Substitutions in a nanobody against a Flammeovirga NadR/Ttd14 AAA domain-containing protein

Target, the NadR/Ttd14 AAA domain-containing protein from Flammeovirga (possibly a single domain of it): MHNSQVKKILITGPESTGKSTVTQQLAEWYDTLWVNEYARDYLDQLQRPYNYKDLALIAQKQFQIQKINADLANDYLFCDTGLEVIKVWSEFKYQTCDPWIKDHLSLQAFDLVFLMDIDLPWEYDEYRETPSKEIRELLFNTYKKELTDIYGGYHIINGTLDERLKKIKEIINQA

Starting nanobody, numbered sequentially along the chain: QVQLQESGGGLVQPGGSLRLSCAASGTFFGFVIMGWYRQAPGKERELVASILFERITKYAESVEGRFTISRDNVKNTLYLQMNSLKPEDTAMYYCRDEDTRSWGQGTQVTVSS

Backbone model:
């Protein structure tokens, strides 16, 4: 059976970097499926504050959705974040991470990894030299380290949303 | 959509303390950066403190050591504990969800000698 070699494309990075928009537009362009960040669906339905155990449940379901959609996708599967985001979330909030999450990071088997830059000109806040910029930079640098450790590398994508889409398509077409 | 409402402002003497609250609705805080800003008359609005989750905090130099930002995910509420207040801290204080760029209505803090 030949059709099981769908290329999995990860779009990841800090919040407010255009990840969801880029992921959805790429899936539309390539006429295929995408995987949204399951945490949003999970938390929208949760009728209580989330806790540490919820992160593992979110991770397990997100991993399952990745596998299911990869079986149904056309040539590519575009993923809006992966388990690396849940690992960063768990470590920043709880200072630990469920071993299941860590054990399954490499099993996602992403073929291309795109890290969305925080330097979007049209979204730049007028309060640029502020503490919130420091937190966003901490997250970005944390992702650079994590993506290297987990996936062996990544492509940084900057510019406007249109420029980001163009750069990603060019890299995909060369692969 | 996140809706934000500040409270806890008031009139206080120099050296006094106040605790501001920011009630959030529409989503839980857990994955967004939140901040407290202030605007004095005739000045630009400035960031005072920011927090990611319940743990990663940053402060403006002018308030470091005197102010503490915190959040309670059970109550979905952001706090600013302000100690050793100075006349220079007089301003309208706003909370902000940095992800949605939503603002609250503000709460006035007045420190008068």
């Amino acid at each position: 059976m030949h059709n099981s070699q769908v290329k999995k494309i990860l779009i990841t990075g800090p919040e407010s970097t255009g990840k969801s928009t880029v992921t959805q537009q790429l899936a539309e362009w390539y006429d295929t499926l995408w995987v949204n960040e399951y945490a949003r669906d999970y938390l929208d339905q949760l009728q209580r504050p989330y806790n540490y155990k919820d992160l593992a449940l979110i991770a397990q379901k997100q991993f399952q959705i990745q596998k299911i959609n990869a079986d149904l996708a056309n040539d590519y599967l575009f993923c809006d974040t992966g388990l690396e985001v849940i690992k960063v979330w768990s470590e920043f909030k709880y200072q630990t991470c469920d071993p299941w999450i860590k054990d399954h990071l490499s099993l996602q088997a992403f073929d291309l990894v795109f890290l969305m830059d925080i330097d979007l000109p049209w979204e730049y806040d007028e309060y640029r030299e502020t503490p919130s910029k420091e937190i966003r930079e901490l997250l970005f640098n944390t992702y650079k380290k994590e993506l290297t450790d987990i996936y062996g590398g990544y492509h940084i994508i900057n510019g406007t949303l249109d420029e980001r889409l163009k750069k990603i398509k060019e890299i995909i077409n060369q692969a | 959509q996140v809706q934000l409402q500040e409270s806890g402002g008031g009139l206080v003497q120099p050296g006094g303390s106040l605790r501001l609250s920011c009630a959030a609705s529409g989503t839980f805080f857990g994955f967004v950066i939140m901040g407290w800003y202030r605007q004095a008359p005739g000045k630009e609005r400035e960031l005072v403190a920011s927090i990611l989750f319940e743990r990663i905090t940053k402060y403006a130099e002018s308030v470091e050591g005197r102010f503490t930002i915190s959040r309670d995910n059970v109550k979905n509420t952001l706090y600013l504990q302000m100690n050793s207040l100075k006349p220079e801290d007089t301003a309208m204080y706003y909370c902000r969800d940095e992800d949605t760029r939503s603002w609250g209505q503000g709460t006035q803090v007045t420190v008068s000698s």

Every structure here, and every gain, loss or lack of change in binding, is a computational estimate rather than a measurement.

Step 1. F53G/K58D changes two CDR2 residues of the binder. F53 packs against the target's W89, F92 and K93, and K58 lies along its P131, E134 and I135. With both substitutions in place, predicted binding falls sharply, so the starting design remains the current lead. No reliable bound structure emerges. Glycine removes a whole aromatic ring from a hydrophobic patch, while aspartate shortens position 58 and reverses its charge, and either could be responsible.

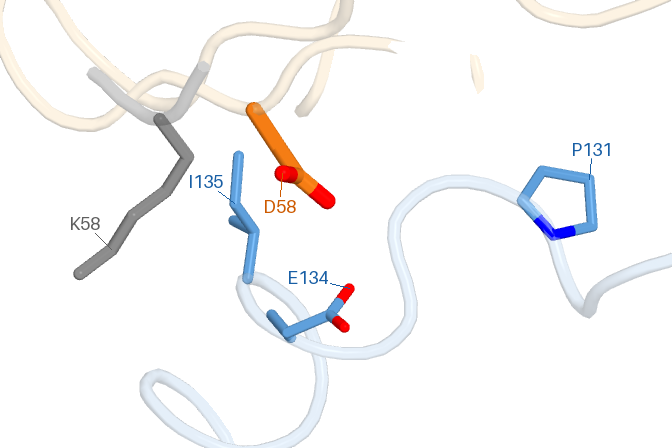
K58D beside target P131, E134 and I135, with the old side chain in gray, the new one in orange and target residues in blue. Here and below, any dashes link polar atoms that lie close in one sampled model; the description keeps to bonds found in a majority of the models.

Step 2. I33W/E98Y replaces CDR1's I33, which rests on target I135, and CDR3's E98, which rests on target S132. Predicted affinity for the target is much worse, and the pair is dropped. The variant cannot be placed with confidence. Two large rings may crowd this part of the interface, but their effects cannot be separated.

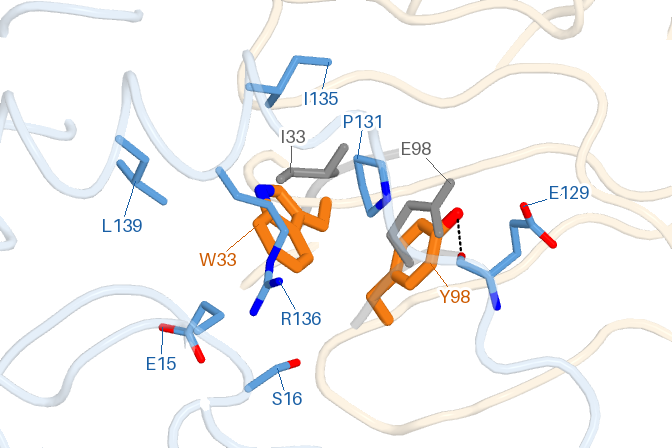
I33W/E98Y with target E15, S16, E129, P131, I135, R136 and L139.

Step 3. S50D puts an acid in place of a small CDR2 residue that sits against the target's P131 and S132. The prediction flags it as roughly neutral for affinity, and the lead keeps its serine. D50 packs on target I135 instead, while binder Y37, L47 and K58 lose touch with target Y127, T130 and P131, respectively. Aspartate is apparently tolerated through a small rearrangement that brings no net benefit.

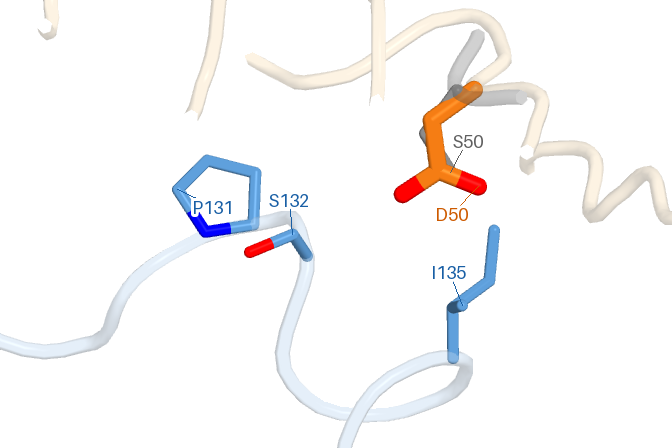
S50D with target P131, S132 and I135.

Step 4. E54D/I56V trims one carbon from each of two CDR2 side chains. E54 forms a salt bridge with target K93, and I56 only grazes target F92, I135 and L138. With the shorter pair in place, modelled binding drops steeply, and neither is kept. There is no trustworthy pose to inspect. Aspartate might fall short of K93, or valine might leave the hydrophobic surface uncovered, so even chemically conservative substitutions can be costly together.

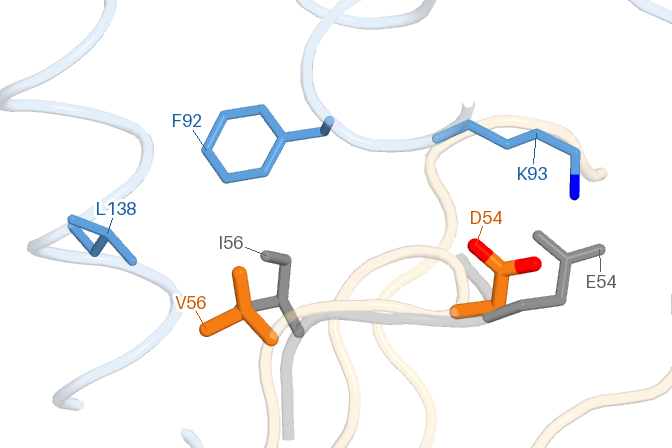
E54D/I56V with target F92, K93 and L138.

Step 5. S50Y returns to the binder serine next to target P131 and S132, this time with an aromatic ring. Affinity is predicted to worsen greatly, leaving the lead unchanged. The model finds no convincing complex. Since the smaller aspartate is tolerated, the likely problem is that tyrosine needs more room than this site offers.

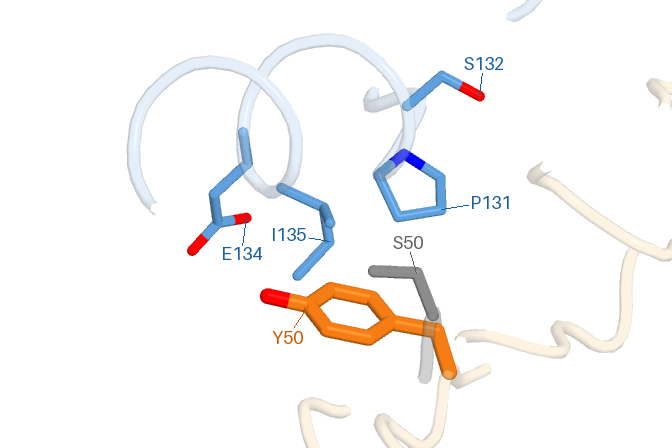
S50Y with target P131, S132, E134 and I135.

Step 6. F53W enlarges the CDR2 ring that packs on the target's W89, F92 and K93. The calculation flags a large affinity loss, and the starting design stays ahead. No dependable binding mode is found. Tryptophan suits hydrophobic surfaces in general, but its larger ring may not fit with the rest of the binder as it stands.

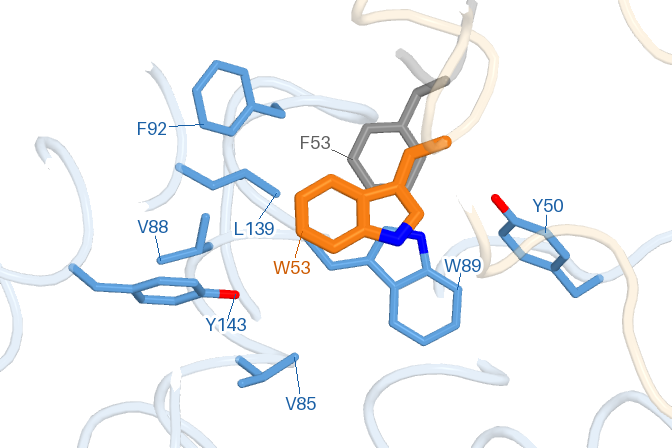
F53W with target Y50, V85, V88, W89, F92, L139 and Y143.

Step 7. F28I/T100S alters CDR1's F28, which packs on target R48 and P49, and CDR3's T100, which has no consistent contact with the target. With these two in place, expected binding stays about level, and they are not carried forward. Neither new residue touches the target steadily, and binder framework residues R45 and W103 come away from target Y127. This suggests that the F28 ring contributes little in this pose, though the second substitution could mask an effect.

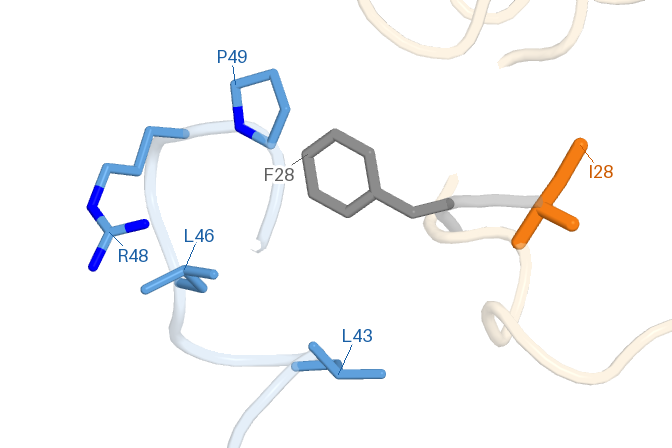
F28I with target L43, L46, R48 and P49.

Step 8. R55N shortens a CDR2 arginine that hydrogen-bonds to the backbone of target F92 and both packs on and hydrogen-bonds to target Q95. Predicted affinity worsens, so arginine stays. N55 only brushes those two residues, and binder L52 also loses its packing on target F92 and L139. Asparagine can make hydrogen bonds too, but it probably lacks the reach to make these ones and hold the loop against the target.

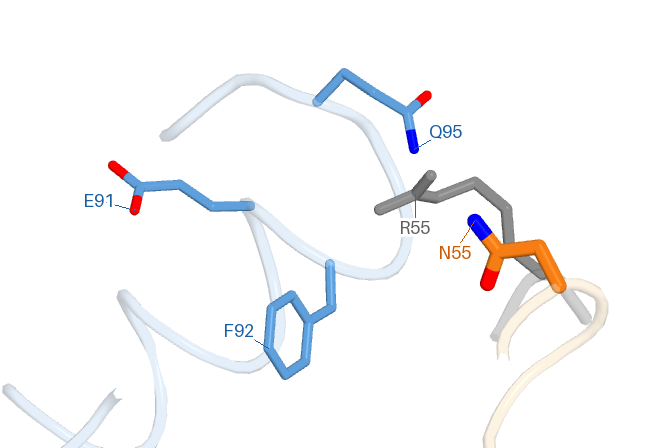
R55N with target E91, F92 and Q95.

Step 9. F53W/K58E revisits the binder's F53, on target W89, F92 and K93, and its K58, on target P131, E134 and I135. The prediction flags an affinity gain, and this variant becomes the current lead. The pose shifts. W53 keeps the old ring's partners and adds target V88 and L139. E58 packs on target S132, E134 and I135 and hydrogen-bonds to the backbone of K133, E134 and I135. Those three residues begin a helix, where exposed backbone NH groups favor a carboxylate, which may outweigh the nearby negative charge of E134. In CDR1, F28 gains target R40 and D44, and F31 gains A39 but loses E15. Binder Y37 and R45 leave target Y127. F53W alone fares badly in step 6, so K58E makes the difference when tryptophan is present, perhaps by favoring a pose with room for the ring. K58E is not tested on its own.

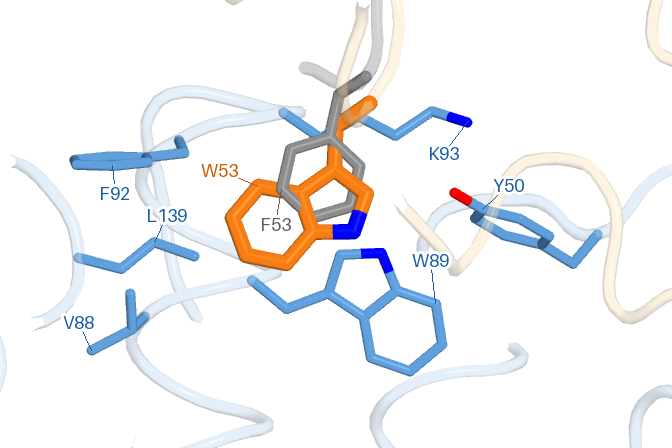
F53W with target Y50, V88, W89, F92, K93 and L139.

Step 10. L52K swaps out a CDR2 leucine that, in the current lead, packs on target I135 and L139. With lysine in place, computed binding falls a long way, and the substitution is discarded. No credible pose results. Pressing a charged group against two aliphatic side chains would strip it of water without supplying a partner, which plausibly explains the loss.

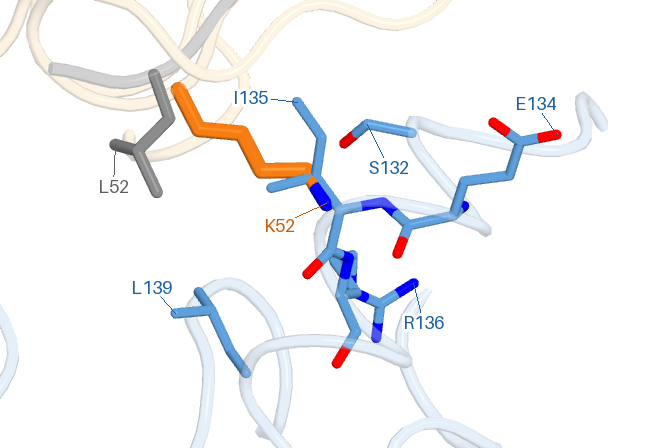
L52K overlaid on the earlier design's pose, with target S132, E134, I135, R136 and L139.

Step 11. F28I comes up again, now alone and with binder F28 lying on target R40, L43 and D44. Predicted affinity improves, and the variant takes over as the current lead. I28 keeps R40 and L43 but not D44, and binder I33 loses a backbone hydrogen bond to target E15. The contacts alone do not explain the gain, although a compact aliphatic group may fit better against L43 and the stem of R40. The contrast with step 7 may reflect the new surroundings of position 28, bearing in mind that T100S is also present there.

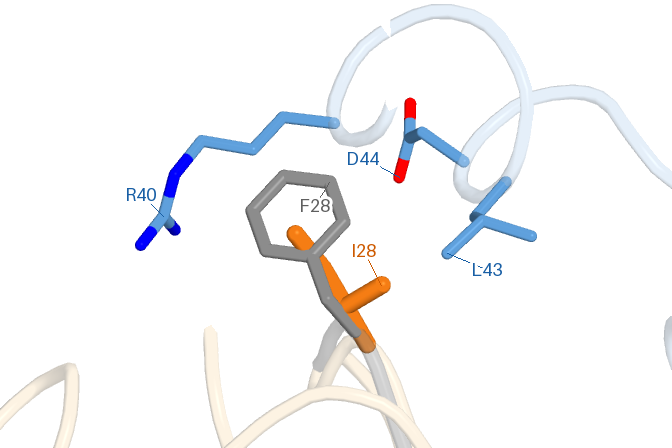
F28I with target R40, L43 and D44.

Step 12. L52D tries a negative charge at the binder leucine that covers target I135 and L139. The model flags a severe loss of affinity, so L52 is retained. The binder finds no well-defined position on the target. With both charges faring badly here, the simplest reading is that this spot needs a nonpolar side chain.

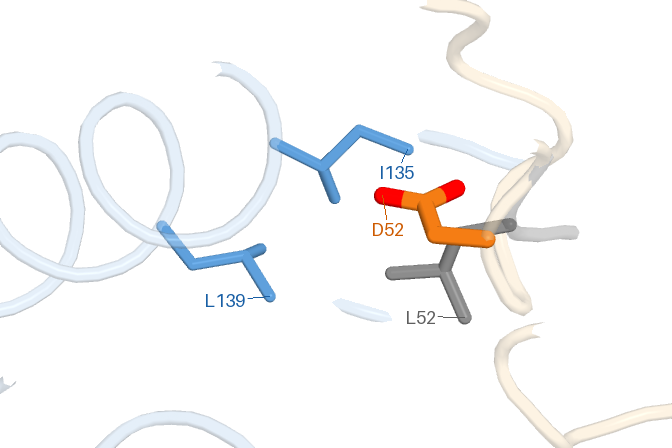
L52D overlaid on the earlier design's pose, with target I135 and L139.

Step 13. R96H replaces a CDR3 arginine that forms a salt bridge with target D125. With histidine in place, predicted binding rises, and R96H joins the current lead. H96 makes no persistent contact with the target, so the contacts give no explanation. A smaller, mostly neutral residue might let CDR3 settle better, but that is speculation. The result does suggest that a modelled salt bridge can be dispensable.

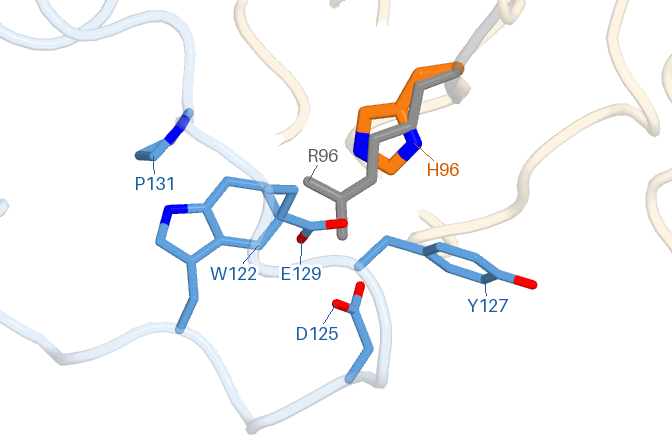
R96H with target W122, D125, Y127, E129 and P131.

Step 14. F31V shrinks a CDR1 ring that packs among target A39, R40, L43 and W89. Expected affinity is far worse, and the lead keeps its phenylalanine. V31 reaches only W89, and new packing between binder I33 and target E15 does not make up for it. Valine is hydrophobic but seems too short to span the gap between the helix carrying A39 and the one carrying W89.

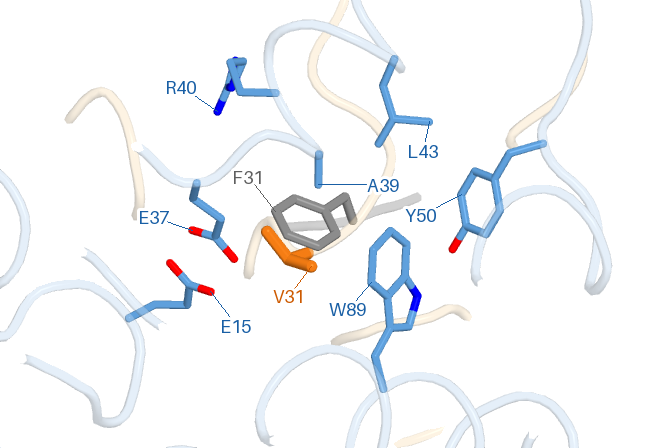
F31V with target E15, E37, A39, R40, L43, Y50 and W89.

Step 15. S50T adds a methyl group to the binder serine, which now hydrogen-bonds to target S132. The calculation flags a major affinity loss, and serine stays. T50 still packs on S132 but loses the hydrogen bond. Binder F31, I56 and E58 lose their packing on target R40, I135 and S132, respectively. New contacts appear from binder T27 to target D44 and from L52 and R55 to target F92, without compensating. Aspartate is tolerated here in the earlier pose, so size alone may not be the issue; branching close to the backbone probably misaligns the hydroxyl and disturbs its neighbors.

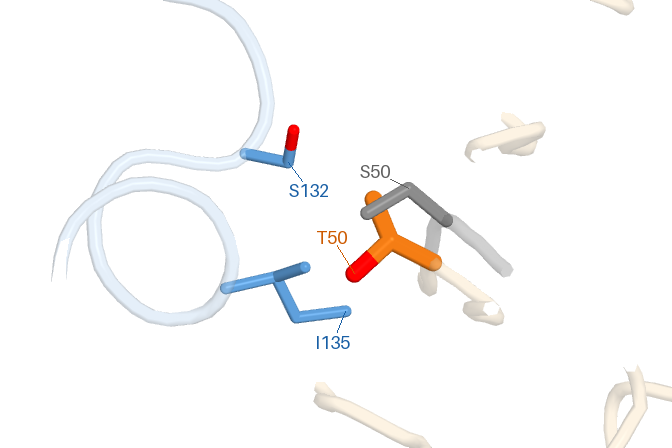
S50T with target S132 and I135.

The best design overall is the lead from step 13, carrying F28I/F53W/K58E/R96H. It has a confidently modelled interface and is predicted to bind far better than the starting nanobody.

Final sequence: QVQLQESGGGLVQPGGSLRLSCAASGTIFGFVIMGWYRQAPGKERELVASILWERITEYAESVEGRFTISRDNVKNTLYLQMNSLKPEDTAMYYCHDEDTRSWGQGTQVTVSS

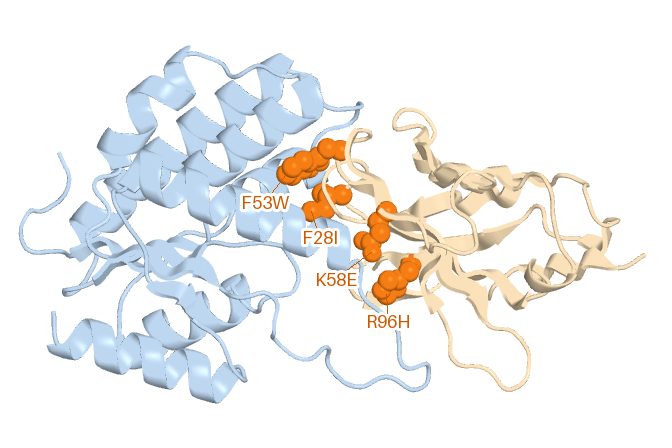
The final complex, with the target in pale blue, the binder in pale orange and side chains that differ from the start as orange spheres.

For this target, the predictions favor a hydrophobic core built from CDR1 and CDR2. Binder F31 supplies a ring across target A39, R40, L43 and W89, with aliphatic I28 beside it on R40 and L43. W53 covers target V88, W89, F92, K93 and L139, while I33, L52 and I56 gather around target I135. Tryptophan at 53 is favored only in company with E58, whose carboxylate meets the start of the target helix at K133 to I135.

Around that core, the predictions favor an unbranched serine at binder position 50 to hydrogen-bond with target S132, a long arginine at 55 to reach Q95, and histidine over arginine at 96. Binder E54 pairs with target K93, and CDR3's D99 and R101 pair with target R40 and E123, though none of these salt bridges is tested individually. The things to avoid are either charge at 52, tyrosine or threonine at 50, and shortening 31 or 55. The pairs F53G/K58D, I33W/E98Y and E54D/I56V are also disfavored in the starting design, with the blame unresolved within each.